The target is a bacterial nucleotidyltransferase.

Target sequence: MIDWATISLKEMAGFLSEELRKKGIDTVLVGGACVTIYSKNRYQSYDLDYVTYVDMRKVKKALGELGFREKDRYFQHEGCQWLVEFVSPPIAVGNESIQKFNDIITSLGTIKLLKPVDSVKDRLSSFYHWHDKQGLEQAINICLEQEIDFNELERWSIAEKQESKFKMFKELLNKRSRT

Starting minibinder sequence: VNFNWSFYYFQKFLRRLFDQAGLDRESRELFRKIERMSEEDKERFIDEAQKAADESHDPYDIFDRLDRLVNR

Predicted structure:
């Protein structure tokens, strides 16, 4: 029996990934929930953003069977603080598609999600293209807790034509790492 | 830029910006209109919206500019 009032974001992500998979619906967790997980709660998302290639009518039916209700753009279970949203494929960071993912095992199921480096790219995309300073902070929060291939981040940032903002990100990260 | 992904992130950023500014009710209808746009119109809209975000940091100015775009 799920205690909807006390389930954590990570447990919820595992539960939902697993239950949807049992119904033939493969999902990938993206967005701010990945940041919560990889930053070890330095950043707290309240949304679970999933990508699936499965028809949304099938997804909506499956969520209804699990007790979720659709409200505007979100699905929510009564008493649960976590909101669920589905994002249209393909899964990409900026202009590059993502084909390989990470798995995280929880007590309620296995989460398929962005790799740490791709979660950083995801947050930096918001900073690079939309001036989202929260995205910059979230990217730093991941890098403080995860081993990240900075040569790959640089390559991708140059491909996105954002080398000046990449330098800003690196300078801020280095400053934060010394303390 | 991958349009579907870029459009998703833009909406998440704007929803947060408008909610923090107290424009959550007004922005709800704006986003409904955006979702109903053709793919061609969404592409033009995102270009104009990015210009607005480049030129302004005022949520009310950004909202007003985008609202005019969807209601023209």
């Amino acid at each position: 029996m799920i205690d909807w009032a006390t389930i954590s974001l990570k447990e919820m992500a595992g539960f939902l990934s697993e239950e949807l998979r049992k119904k033939g619906i493969d999902t990938v967790l993206v967005g701010g929930a990945c940041v919560t997980i990889y930053s070890k709660n330095r950043y707290q998302s309240y949304d679970l953003d999933y990508v699936t290639y499965v028809d949304m009518r099938k997804v909506k039916k499956a969520l209804g069977e699990l007790g979720f209700r659709e409200k505007d753009r979100y699905f929510q279970h009564e008493g649960c603080q976590w909101l669920v949203e589905f994002v249209s494929p393909p899964i990409a960071v900026g202009n590059e598609s993502i084909q390989k993912f990470n798995d995280i095992i929880t007590s309620l199921g296995t989460i398929k999600l962005l790799k740490p480096v791709d979660s950083v790219k995801d947050r930096l995309s918001s900073f690079y293209h939309w001036h989202d300073k929260q995205g910059l902070e979230q990217a730093i929060n991941i890098c403080l807790e995860q081993e990240i291939d900075f040569n790959e981040l640089e390559r991708w940032s140059i491909a996105e034509k954002q080398e000046s903002k990449f330098k800003m990100f690196k300078e801020l990260l280095n400053k934060r790492s010394r303390t | 830029v991958n349009f579907n992904w870029s459009f998703y992130y833009f909406q998440k950023f704007l929803r947060r910006l408008f909610d923090q500014a107290g424009l959550d009710r007004e922005s709800r209808e704006l986003f409904r209109k955006i979702e109903r746009m053709s793919e061609e119109d969404k592409e033009r809209f995102i270009d104009e919206a990015q210009k607005a975000a480049d030129e302004s940091h005022d949520p009310y100015d950004i909202f007003d500019r985008l609202d005019r775009l969807v209601n023209r």

All structures and binding changes described here are computed predictions, not measurements.

The first candidate changes Y to R at position 8, in the binder's first helix, where the tyrosine hydrogen-bonds to target D49 and rests against V87. Computed binding goes down, so the starting design remains the parent sequence. The model finds no reliable placement for this variant. A flexible, charged arginine may be a poor substitute for a ring beside a hydrophobic valine.

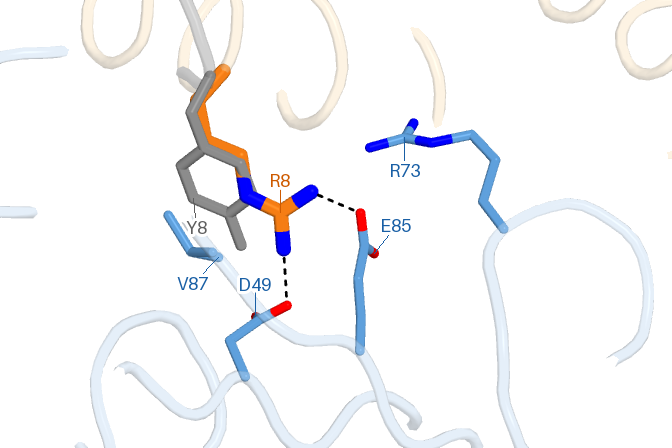
Y to R at position 8 near target D49 and V87, with the old side chain in gray, the new one in orange and target residues in blue. Dashes in these pictures mark polar contacts in a single prediction; the description keeps to bonds found in a majority of the models.

In the binder's third helix, the next substitution is A to V at position 53, where alanine only grazes target H131. This is predicted to boost binding, and the candidate becomes the parent sequence. Valine reaches target W130, although binder I46 and Q50 stop packing against that ring. The larger hydrophobic side chain probably covers the tryptophan better from this position.

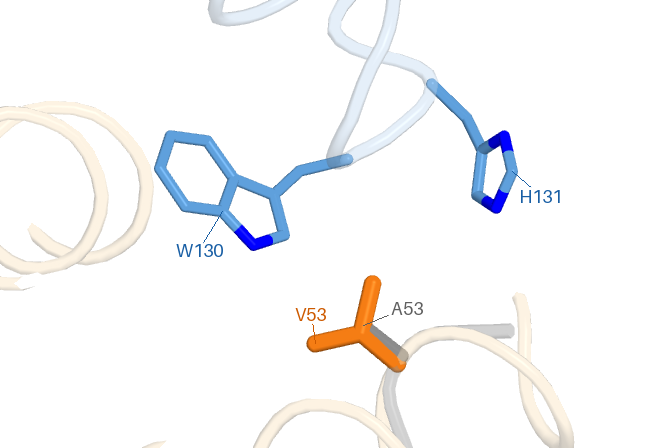
A to V at position 53, with target W130 and H131.

Y to N at position 8 again replaces the tyrosine that touches target D49 and V87. The candidate ranks lower than the parent sequence. Its placement is too uncertain to read contacts from, but asparagine is plausibly too short and polar to do the ring's job.

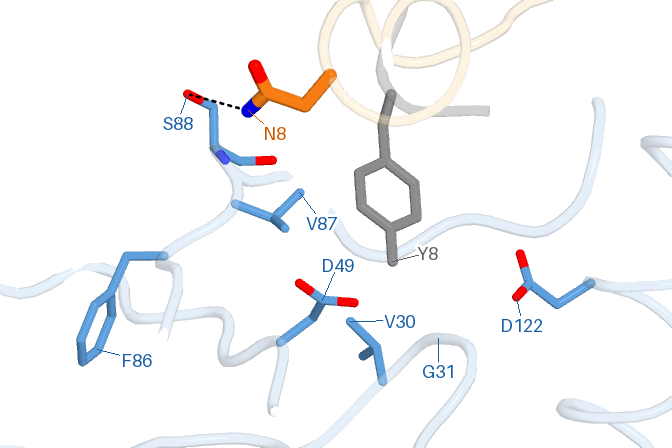
Y to N at position 8, with target residues including D49 and V87.

Y to R at position 9 removes a first-helix tyrosine that hydrogen-bonds to target D122 and the A92 backbone and lies against D122 and W130. Computed binding goes up sharply, making this the new parent sequence. Arginine keeps the packing and forms a salt bridge with D122, despite the like charge of target R123 nearby. Binder W5 now packs on A92 and takes over the backbone hydrogen bond. Both the charge pairing and the better seating of W5 may contribute.

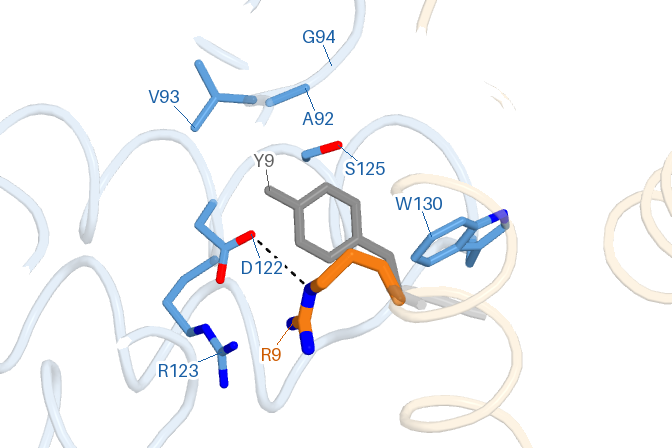
Y to R at position 9, with target residues including A92, D122, R123 and W130.

The next candidate carries Q to E at position 50, a third-helix glutamine hydrogen-bonded to target W130 and the H129 backbone. It ranks far lower and is dropped. Glutamate retains a bond to W130 but loses the one to H129, while binder W5 trades contacts with V87 and the A92 backbone for P90. A likely cause is that glutamate, unlike glutamine, cannot donate a hydrogen bond to a backbone carbonyl.

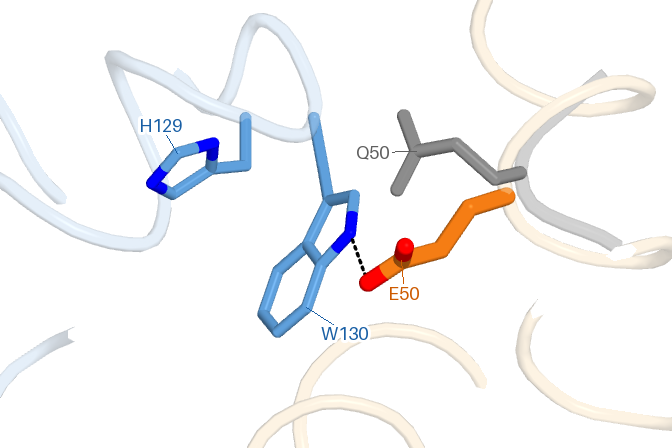
Q to E at position 50, with target H129 and W130.

With Y to V at position 8, a small hydrophobic residue replaces the tyrosine contacting target D49 and V87. The substitution is predicted to diminish binding and is not kept. Valine still meets V87 but has no hydroxyl for D49, suggesting that hydrophobic contact alone is not enough here.

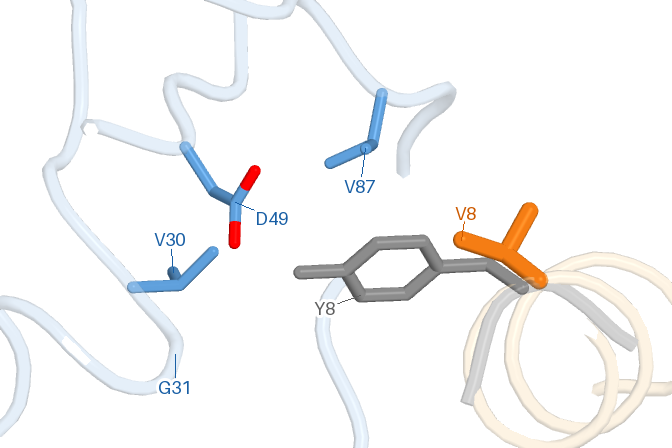
Y to V at position 8, with target V30, G31, D49 and V87.

R to E at position 15 reverses the charge of a first-helix residue that lies against target R73, another positive side chain. Computed binding falls, and the parent sequence stands. Glutamate does form a salt bridge with R73, but it also sits near the negative target D47, and binder R16 loses a hydrogen bond to Q134. On this mixed-charge patch, the reversal seems to swap one repulsion for another.

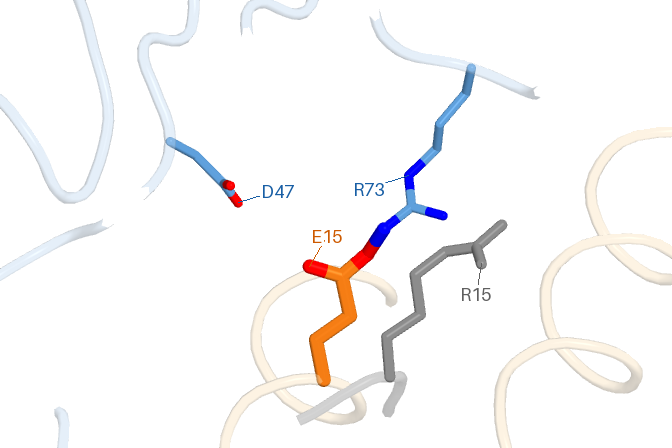
R to E at position 15, with target D47 and R73.

D to P at position 54 replaces the third-helix aspartate that hydrogen-bonds to target H131. This candidate ranks well below the parent sequence. Proline only brushes H131, and binder Q50 loses its bonds to H129 and W130. Because proline has no backbone NH, it probably distorts the helix as well as removing a polar contact.

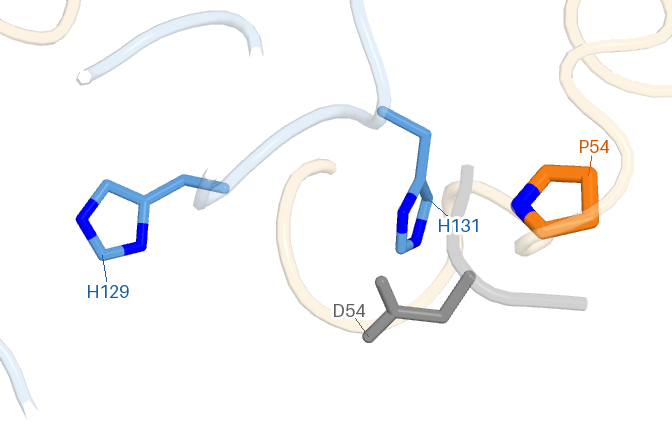
D to P at position 54, with target H129 and H131.

Back in the first helix, F to Q at position 13 removes a ring that packs against target W130 and D132. Computed binding drops steeply, and the substitution is discarded. No dependable bound arrangement emerges, though a polar amide would be expected to cover tryptophan less well than phenylalanine does.

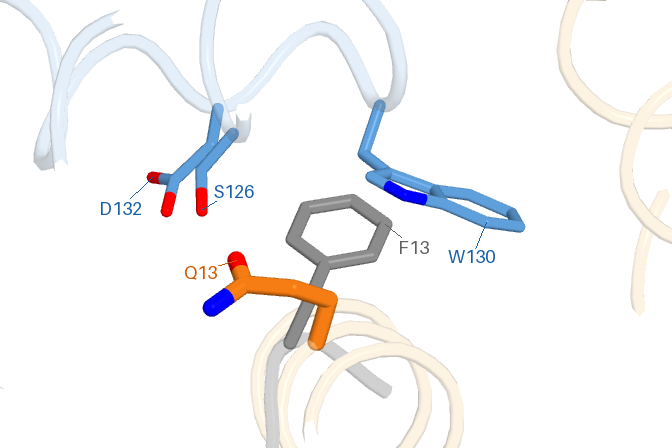
F to Q at position 13, with target S126, W130 and D132.

F to S at position 13 puts a much smaller residue in place of the same ring beside target W130 and D132. It too ranks far lower, and the model again cannot settle on a placement. Both polar replacements point to a need for hydrophobic, perhaps aromatic, bulk.

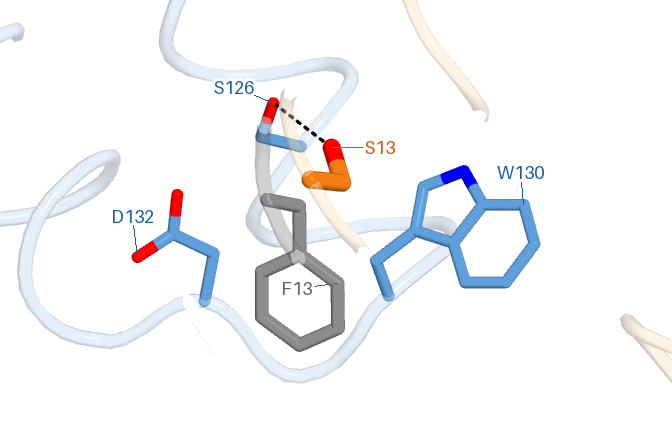
F to S at position 13, with target S126, W130 and D132.

W to M at position 5 replaces a first-helix tryptophan that nestles among target V30, V51, V87, I91 and A92 and hydrogen-bonds to the A92 backbone. The change is predicted to diminish binding, so tryptophan stays. Methionine makes only glancing contacts, although binder N4 gains a hold on S88 and P89. The slimmer side chain probably underfills this hydrophobic pocket, and it lacks the indole NH.

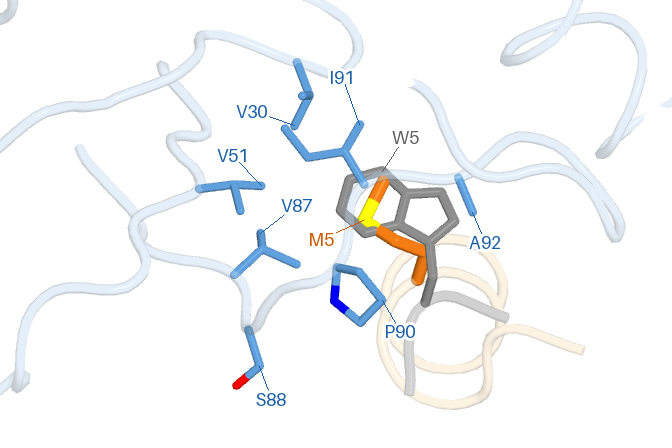
W to M at position 5, with target residues including V30, V51, V87, I91 and A92.

The next candidate combines N to Y at position 2, N to H at position 4 and R to L at position 9. Binder N2, in the N-terminal loop, rests on target P90, N4 has no lasting contact, and R9 pairs with D122 while packing against W130. Computed binding goes up, and all three substitutions enter the parent sequence. Y2 spreads over target P90, A92, N95 and S97, while H4 packs against S88, P89 and P90 and hydrogen-bonds to their backbone. L9 keeps the W130 contact, giving up both the salt bridge and the proximity to R123. The wider grip on the target loop may explain the gain, but the individual effects cannot be separated.

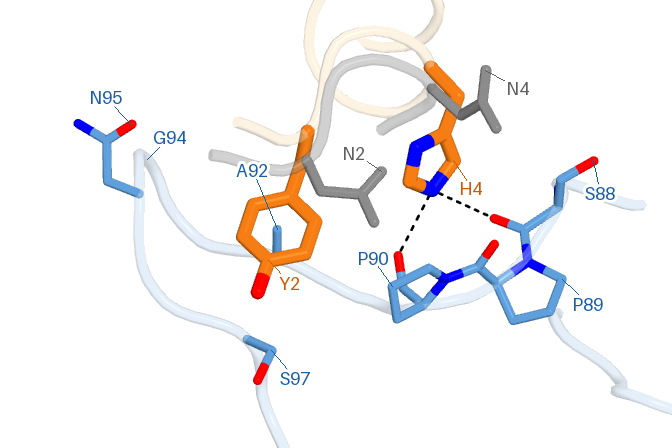
N to Y at position 2 and N to H at position 4, with target residues including S88, P89, P90, A92, N95 and S97.

Another candidate combines V to A at position 1, Y to L at position 8 and Q to N at position 20. Binder V1 skims target N95, Y8 contacts D49 and V87, and Q20, in the first helix, packs against and hydrogen-bonds to Q134. The set ranks far lower and is dropped. A1 makes no persistent contact, L8 keeps only V87, and N20 keeps only the hydrogen bond. Binder H4 also loses its bonds to P89 and P90. The earlier candidates make the loss of Y8 a likely contributor, though it is not isolated here.

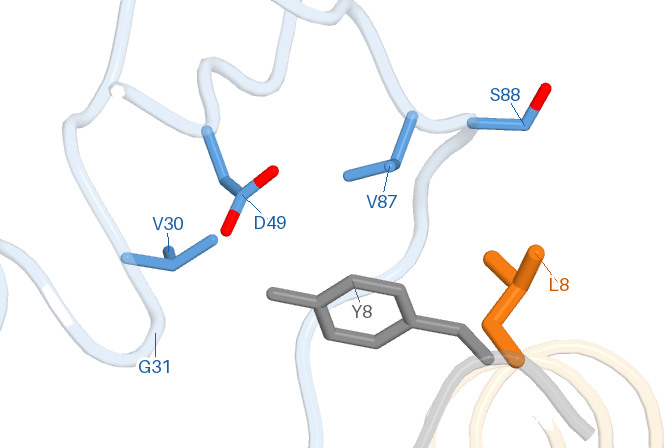
Y to L at position 8, with target residues including D49 and V87.

Q to I at position 50 exchanges the glutamine bonded to target H129 and W130 for a hydrophobic residue. Computed binding goes down, leaving the parent sequence unchanged. Isoleucine packs against W130 but makes neither hydrogen bond. As with glutamate, the link to the H129 backbone disappears, which suggests that it matters.

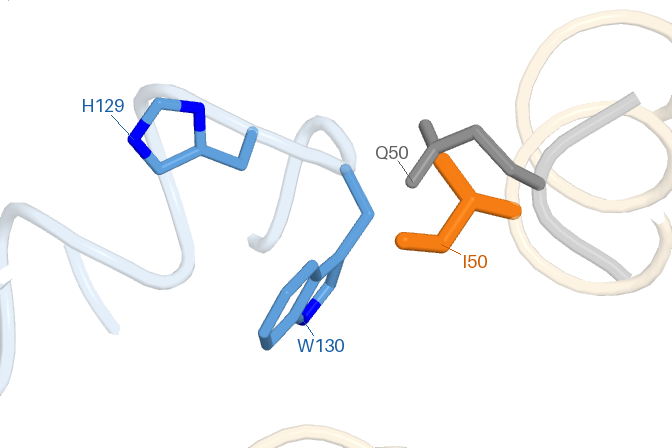
Q to I at position 50, with target H129 and W130.

W to M at position 5 is now applied to the parent sequence carrying Y2, H4 and L9, where tryptophan still fills the target pocket from V30 to A92. It is predicted to diminish binding greatly. Methionine packs only against I91, and binder H4 loses its bonds to S88 and P89. The tryptophan may therefore also hold its neighbor in place against the target loop.

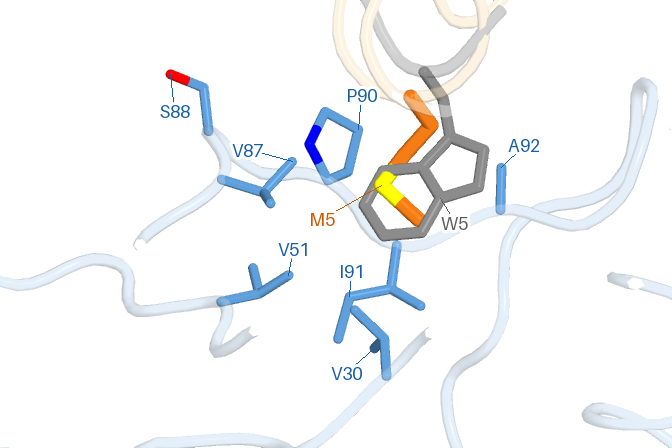
W to M at position 5, with target residues including S88, I91 and A92.

Q to R at position 11 alters a first-helix residue with no consistent target contact. Computed binding is essentially unchanged, and the parent sequence is retained. Arginine forms a salt bridge with target E85, and binder K12 and R15 no longer sit close to R73. These contacts do not explain the lack of gain, though exposed salt bridges often add little.

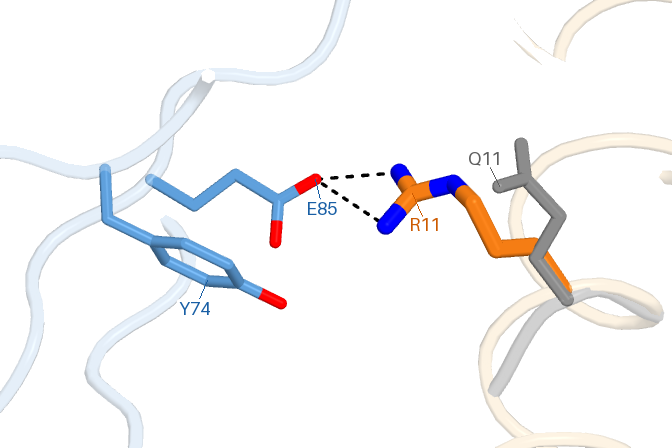
Q to R at position 11, with target Y74 and E85.

Y to G at position 8 removes the side chain that bonds to target D49 and packs against D49 and V87. The candidate ranks far lower. Glycine hardly reaches V87, the binder shifts on the target, and its Y2 comes away from P90, A92 and N95. An empty space and a more flexible helix probably both contribute.

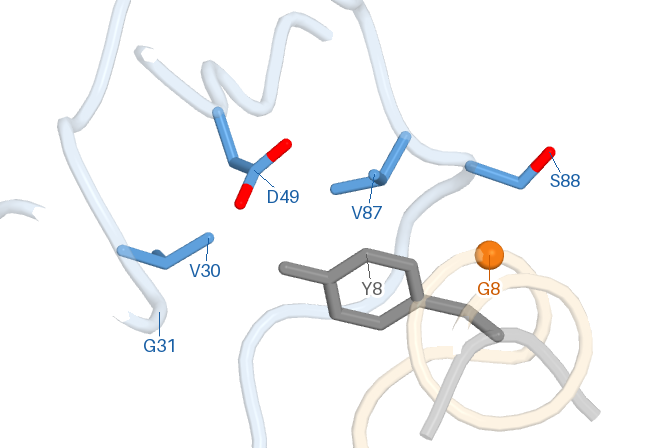
Y to G at position 8, with target residues including D49 and V87.

The next candidate joins D to R at position 19, Q to E at position 20 and A to M at position 49. Of the original binder residues, only Q20 steadily touches the target, at Q134. Together the substitutions are predicted to diminish binding, and none is kept. R19 and M49 make no regular target contact, E20 keeps the hydrogen bond but not the packing, and binder R16 loses its bond to S126. These small changes do not single out a cause.

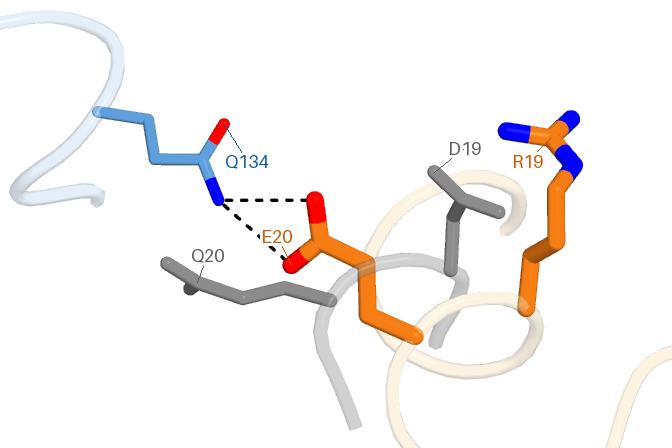
Q to E at position 20 and D to R at position 19, with target Q134.

The best design overall carries Y2, H4, L9 and V53. It ranks far higher than the starting design, and its interface is predicted with confidence.

Final sequence: VYFHWSFYLFQKFLRRLFDQAGLDRESRELFRKIERMSEEDKERFIDEAQKAVDESHDPYDIFDRLDRLVNR

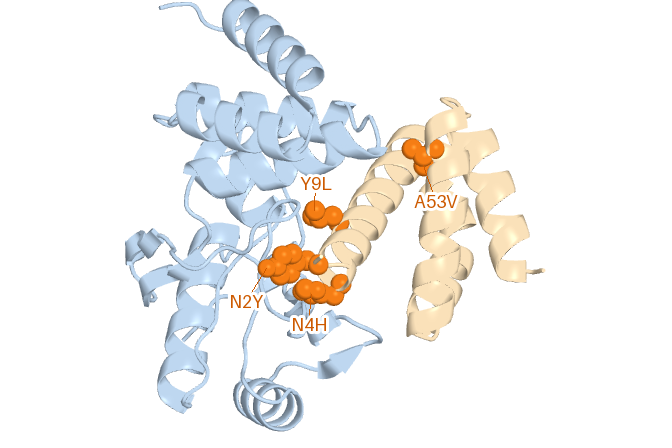
The final complex, with the target in pale blue, the binder in pale orange and side chains that differ from the start as orange spheres.

The predictions favor a binder anchored by aromatic residues on its first helix: W5 in the target's hydrophobic pocket, Y8 spanning V87 and D49, and F13 against W130. Binder F10, L9 and V53 add hydrophobic cover around W130. Arginine also suits position 9, where it pairs with target D122, and leucine is supported only in combination with Y2 and H4, whose rings lie along the target's S88 to S97 loop.

Around this core, the modelled interface favors glutamine at position 50 for the target H129 backbone and retains D54 for H131 and Q20 for Q134. Binder K12 pairs with target D47, D49 and E85, and R16 with D132, although neither position is varied. The predictions argue against shrinking or removing the rings at positions 5, 8 and 13, placing proline at 54, or introducing glutamate at 15 or 50. A new salt bridge is not enough by itself to raise computed binding.